# Fitting a helical minibinder to a DUF3168 protein

How do you cover a greasy patch of protein without stranding the charges around it? That is the problem posed by this DUF3168 domain-containing protein from Methylobacteriaceae, whose strands display hydrophobic side chains beside acidic and basic ones. Every structure here is computed, and every verdict on binding comes from scoring those models rather than from measurement.

Target sequence: MIPELALRDGVMELLRASPEVAALVQDKVFDGVPSDDDAAELPWIAMGPIRSQPVDAGEAYGWIVTLKVFAESADFDRTPAWTIARAAIAAVAKVQLPDGDVFLDELKINGAGDVIDPGAIKTVWFDVACLMAAG

Starting 93-residue minibinder: NKEERRKIRRLLLRVGYWFALYVQNGDEEDYEEAKKKAKEYVKEMKKQGKDLKKALKFFSNFRDEYGDAWDDFLEDIDWEDEEFKELLRRYLR

Structure prediction before any mutation:
Amino acid sequence: MIPELALRDGVMELLRASPEVAALVQDKVFDGVPSDDDAAELPWIAMGPIRSQPVDAGEAYGWIVTLKVFAESADFDRTPAWTIARAAIAAVAKVQLPDGDVFLDELKINGAGDVIDPGAIKTVWFDVACLMAAG
Amino acid sequence: NKEERRKIRRLLLRVGYWFALYVQNGDEEDYEEAKKKAKEYVKEMKKQGKDLKKALKFFSNFRDEYGDAWDDFLEDIDWEDEEFKELLRRYLR
Repeated sequence: MIPELALRDGVMELLRASPEVAALVQDKVFDGVPSDDDAAELPWIAMGPIRSQPVDAGEAYGWIVTLKVFAESADFDRTPAWTIARAAIAAVAKVQLPDGDVFLDELKINGAGDVIDPGAIKTVWFDVACLMAAG
Repeated sequence: NKEERRKIRRLLLRVGYWFALYVQNGDEEDYEEAKKKAKEYVKEMKKQGKDLKKALKFFSNFRDEYGDAWDDFLEDIDWEDEEFKELLRRYLR
């Protein structure tokens, strides 16, 4: 099991299962930004960069895995994007992974912010930082 | 037994996680959480009858990584266990 991808998959599953998220973006939870060919319309949620680092320097079984998540909307004000982000944060705070070689032990929403943009597309990000440990 | 060892290792990883987040962000809530996890770790080591000198030995990986910041962190915790406090005092000297 790849802990970085397991976190991504677990987060996406929780976002897709959340009634509050579904009310805002329907099924539009993507890994990365959908291409123009996908014909997807805003609003949506997209998984962003993943970063990981070890814990206990000499131990191969623990990682801090950080996933950045984007909430995006086609609006002139940023309230809809923040509304989506807060629903997503609430959903992600409950993430659990199936038992296996790697499991999620701790989780923190490690920051959130928006991108100031004069256009009609507003983006809010938040970071999910998780302790991923070998069983 | 296996379950007891796993619990100790997970508690130690939790300390490292919260302290690493504190170092990255400077968030006082992460620092306080790291202190809570460190106290839980020492309590569990004692509950299992483990040698508290080993608890300090396992902390040395964090000392190697974070240097004086880690030592200051350990000094800043209001430890409840008198045996551990005495061991820590000698360890930091």

The binder's first helix lies across the strands, its second meets charged side chains, and its third sits near a target loop. Each design makes a few swaps to the working design, the best so far. Residues belong to the binder unless marked as the target's.

## The central patch and the neighbouring loop

Problem: R10 rests against target F103, while F62 grazes target V55 and D56. What happens with R10G and F62E?

Solution: The pair is predicted to be very harmful. G10 has no lasting contact, and E62 only brushes target D56. Glycine may loosen the helix, and glutamate probably sits poorly beside another acid.

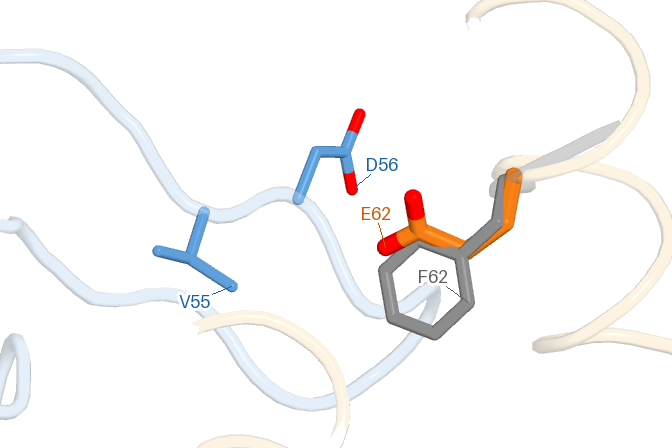
F62E near target V55 and D56, with the old side chain gray, the new one orange and target residues blue. Here and below, any dashes link polar atoms that lie close in one sampled model; a bond that most other predictions lack is treated as absent in the text.

Problem: Y17 covers target I64, E106, A129, C130 and L131 and hydrogen-bonds to the target backbone. K54 has no regular partner, and F62 is marginal. How do Y17F, K54I and F62Y fare?

Solution: They are predicted to be helpful, and this becomes the working design. F17 keeps the packing without the hydrogen bonds, Y62 settles onto target V55 and A57, and I54 stays off the interface. Better hydrophobic coverage may explain the gain, though no swap is tested alone.

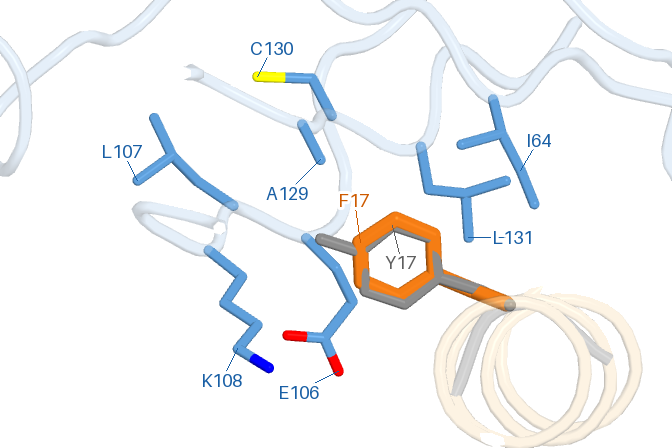
Y17F among target I64, E106, A129, C130 and L131.

Problem: L13 lies on target V55, A60, Y61 and L131, and F58 on target E59. What do L13R and F58L do?

Solution: The prediction is that they are harmless, with no gain, so neither is kept. R13 touches target A60, L131 and A133, while L58 loses contact. Arginine's long hydrocarbon stem can apparently stand in for leucine.

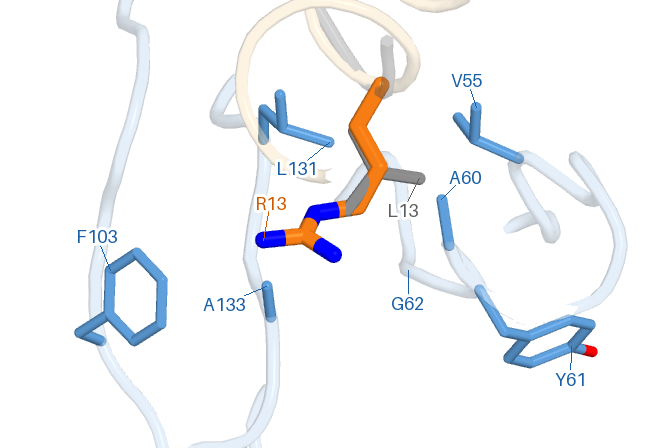
L13R beside target V55, A60, L131 and A133.

Problem: F58 leans on target E59, while N61 hydrogen-bonds to target D56 and touches target A57. What about F58H with N61D?

Solution: This pair is predicted to be helpful and joins the working design. H58 packs against target G58, and D61 hydrogen-bonds to that glycine's backbone while still touching target A57. R10 also reaches the backbone of target G135. Polar side chains may suit the loop's exposed backbone.

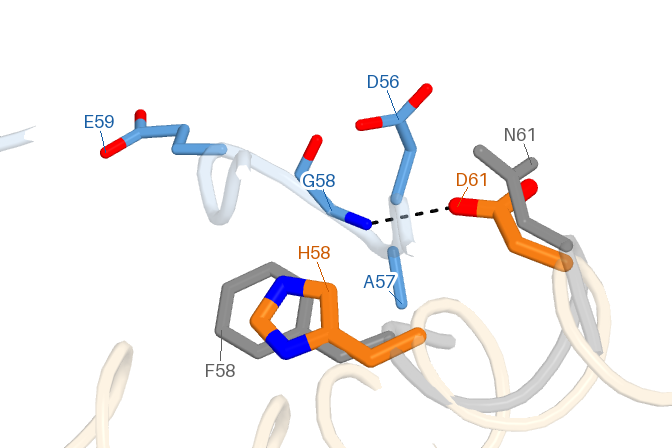
N61D and F58H along target D56, A57, G58 and E59.

## Along the first helix

Problem: R10 now engages target F103, D105 and G135. L12 touches target A57, and L21 target K108. How does the interface take R10A, L12K and L21F?

Solution: A strongly harmful effect is predicted. K12 hydrogen-bonds to the backbone of target A57 and F21 spreads over target I64, K108, N110 and A129, but A10 barely reaches target D105. Losing the arginine's salt bridge and packing may outweigh the additions.

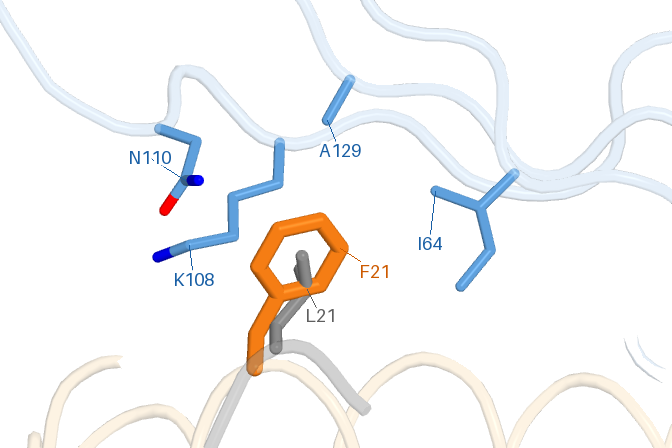
L21F against target I64, K108, N110 and A129.

Problem: R9 lies along target E59 and A60, and F17 spans the central patch. What follows from R9S and F17L?

Solution: Together they are predicted to be very harmful. S9 retains only target A60, and L17 only target I64. Leucine is hydrophobic too, but seems unable to cover the surface that a flat ring does.

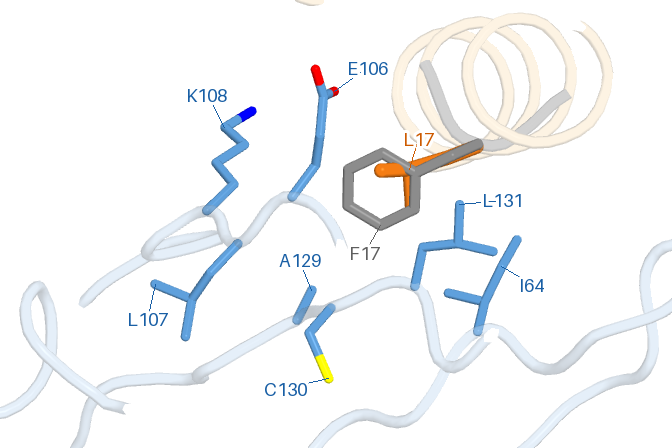
F17L amid target I64, E106, A129, C130 and L131.

## The charged rim and the flanking helices

Problem: K37 forms a salt bridge with target E106, while Y66 has no consistent target contact. Where do K37M and Y66V lead?

Solution: These swaps are predicted to be severely harmful. M37 hardly touches target E106, and V66 remains out of contact. The missing charge is a plausible cause, although valine, a poor helix former, could also disturb the binder's fold.

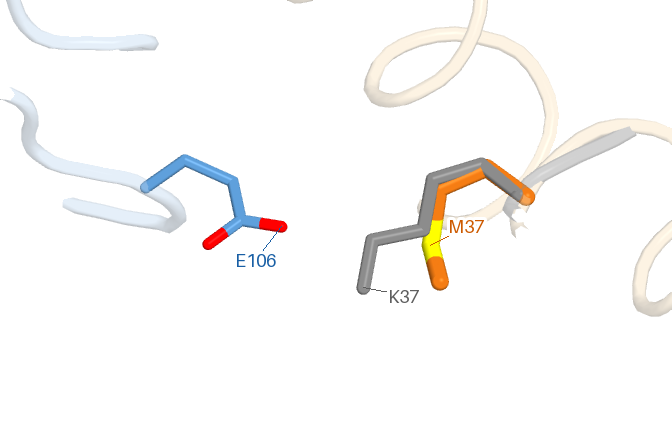
K37M next to target E106.

Problem: R10 pairs with target D105, N25 hydrogen-bonds to target N110, and D61 to the backbone of target G58. What do R10Q, N25R and D61L bring?

Solution: The model predicts a very harmful result. Q10 keeps only its packing on target F103, and L61 only its packing on target A57. R25 still bonds to target N110 but puts positive charge near target K108. Lost polar bonds and repulsion could both contribute.

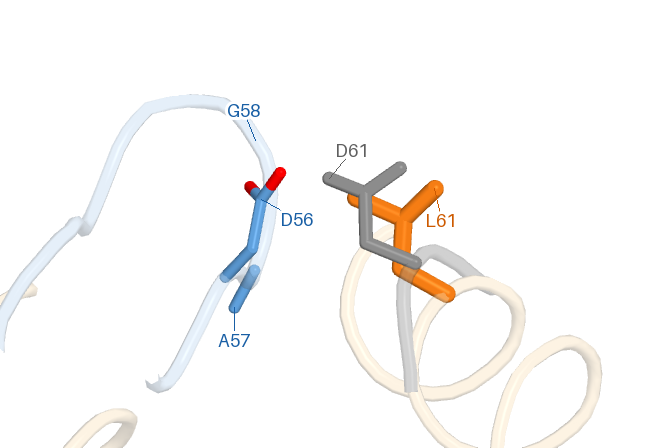
D61L beside target D56, A57 and G58.

Problem: L13 nestles among target V55, A60, Y61, L131 and A133, and Y62 covers target V55 and A57. How do L13I and Y62R compare?

Solution: They are predicted to be highly harmful. I13 loses target Y61 and A133. R62 gains a hydrogen bond to the backbone of target D56 but leaves target V55. Both changes thin the packing, which may be the cost.

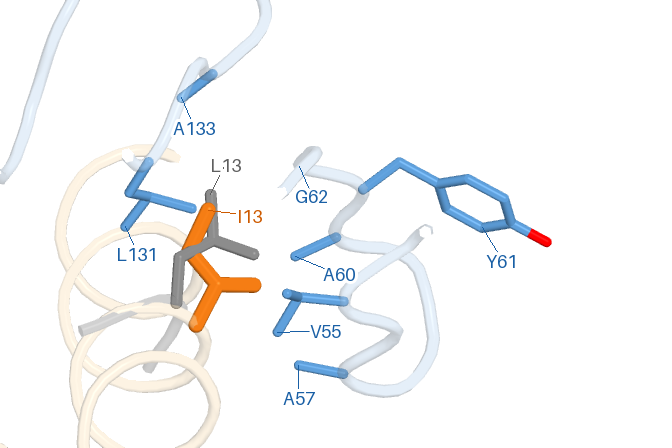
L13I among target V55, A60, Y61, L131 and A133.

Problem: L13 occupies that same hollow, and D27 forms a salt bridge with target K108. What comes of L13R with D27T?

Solution: This combination is predicted to be harmless but no better, so the working design stands. R13 keeps all of leucine's partners, while T27 lets go of the target. That bridge may be dispensable because D30 also pairs with target K108.

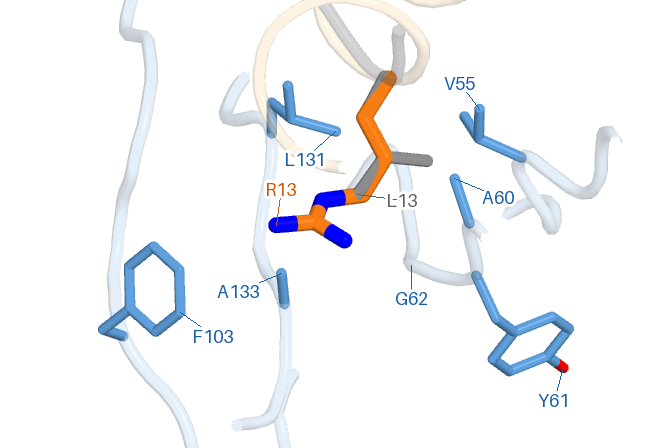
L13R near target V55, A60, Y61, L131 and A133.

Problem: R14 lies over target D105 and E106, pairing with the former, and D30 pairs with target K108. What is the effect of R14Y and D30R?

Solution: The effect is predicted to be very harmful, and the binder has no reliable placement from which to read contacts. Removing a positive charge beside acids while adding one beside lysine probably spoils the electrostatic match.

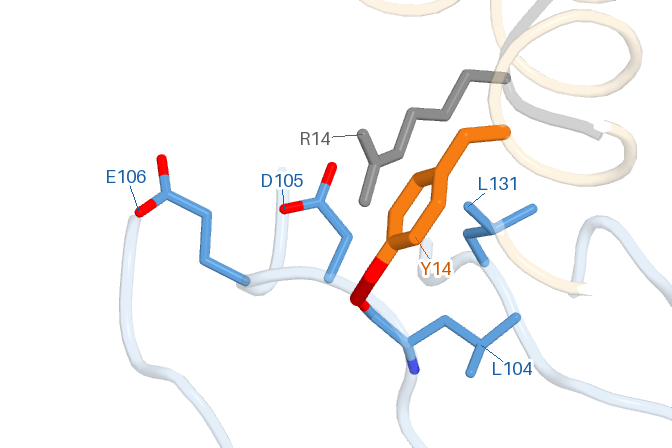
R14Y by target D105, E106 and L131.

Problem: L12 touches target A57, L13 fills its hollow, D27 pairs with target K108, and D61 bonds to target G58. What if L12T, L13P, D27G and D61Y come together?

Solution: The set is predicted to be strongly harmful, and the model cannot settle on a bound arrangement. Proline within the main binding helix is a natural suspect, since it breaks the backbone's hydrogen bonding, but the other swaps may share the blame.

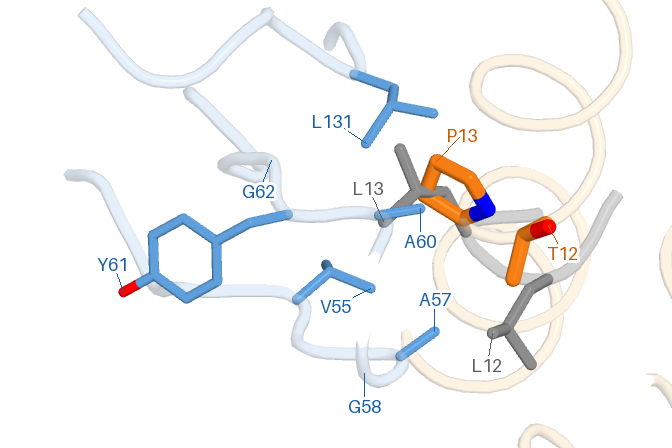
L13P and L12T near target V55, A57, A60 and L131.

## Around the strand faces

Problem: L12 touches target A57 and Q24 hydrogen-bonds to target Q53, while I8 and E65 have no stable partners on the target. How do I8L, L12I, Q24E and E65K perform?

Solution: They are predicted to be helpful, and all enter the working design. E24 forms a salt bridge with target R51, and K65 hydrogen-bonds to the backbone of target P54. I12 keeps target A57, and L8 stays clear. The new polar links are the likeliest explanation, though neither is isolated.

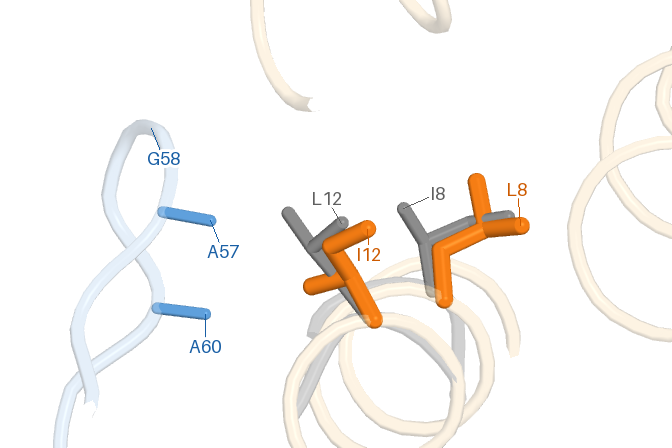
L12I and I8L near target A57, G58 and A60.

Problem: I12 touches target A57, A20 skims target I64, L21 rests on target K108, and Y62 on target V55 and A57. What happens with I12Y, A20F, L21I and Y62T?

Solution: The predicted outcome is very harmful. F20 reaches target Q53 and I64, Y12 moves to target D56, and I21 to target N110. T62 only grazes target D56, and D27 loses its bridge to target K108. Added bulk may shift the helix just as the ring at 62 is lost.

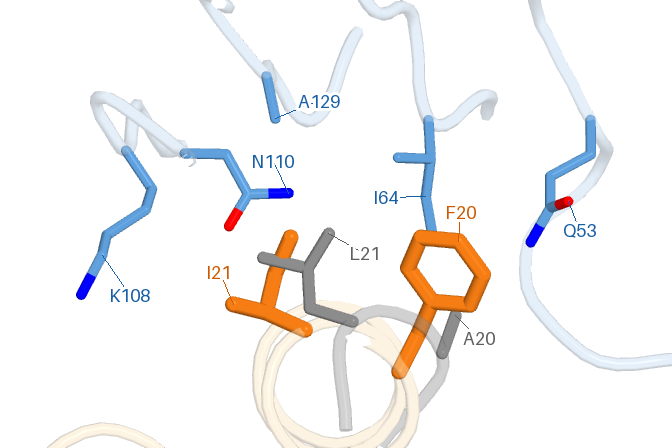
L21I and A20F among target Q53, I64, K108, N110 and A129.

Problem: R14 pairs with target D105, and H58 sits against target G58. What do R14Q and H58Q change?

Solution: The pair is predicted to be harmful, though less drastically. Q14 keeps its packing but trades the salt bridge for a hydrogen bond, and Q58 bonds to the backbone of target G58. A neutral side chain probably answers the acidic patch less well.

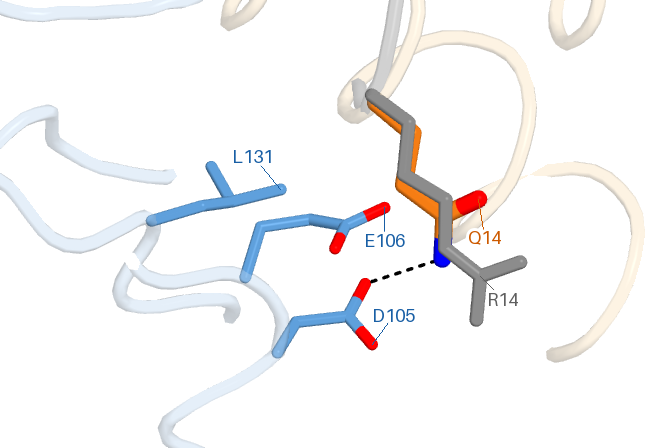
R14Q against target D105, E106 and L131.

Problem: R10 engages target F103, D105 and G135, G16 skims target V55 and I64, and D30 pairs with target K108. How do R10P, G16L and D30Y play out?

Solution: They are predicted to be very harmful. L16 packs on target V55, and Y30 rests on target K108 and bonds to target N110. However, P10 scarcely touches target D105, both salt bridges to target K108 vanish, and D61 leaves the loop. The new packing seems a poor trade, and proline may distort the helix.

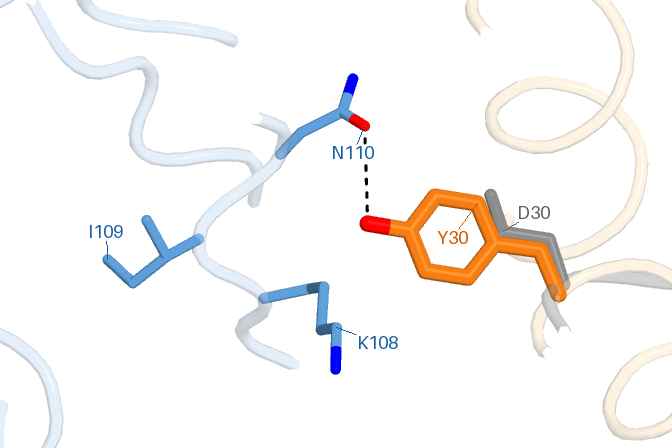
D30Y beside target K108, I109 and N110.

## What the target asks for

The best design overall carries I8L, L12I, Y17F, Q24E, K54I, F58H, N61D, F62Y and E65K. It is predicted to bind far better than the start, with a confidently modelled interface.

Final sequence: NKEERRKLRRLILRVGFWFALYVENGDEEDYEEAKKKAKEYVKEMKKQGKDLKIALKHFSDYRDKYGDAWDDFLEDIDWEDEEFKELLRRYLR

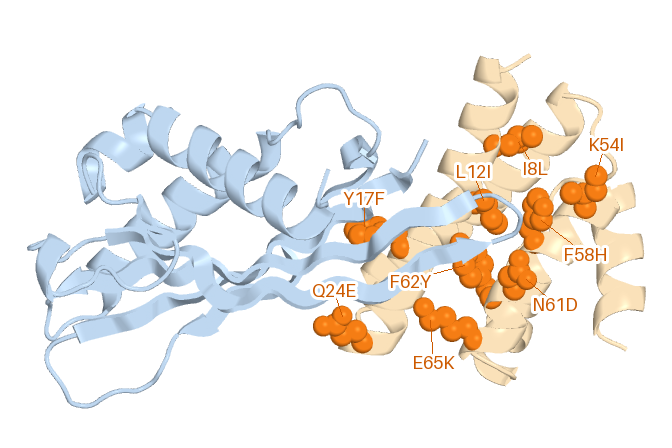
The final complex, with the target pale blue, the binder pale orange and the changed side chains as orange spheres.

Because swaps come in groups, lessons about single positions are inferences. The predictions favor an aromatic ring at 17 over target I64, A129 and L131, and another at 62 over target V55 and A57. Position 13 takes leucine or the long stem of arginine.

Around that core, they favor matched charges: R10 and R14 at target D105, K37 at target E106, D30 at target K108, and E24 at target R51. D27 looks more expendable. H58, D61 and K65 suit the target's stretch from P54 to G58, the latter two through hydrogen bonds to its backbone.

The predictions argue against replacing R10, shrinking the rings, putting proline in the first helix, placing like charges together, and adding bulk at the expense of salt bridges.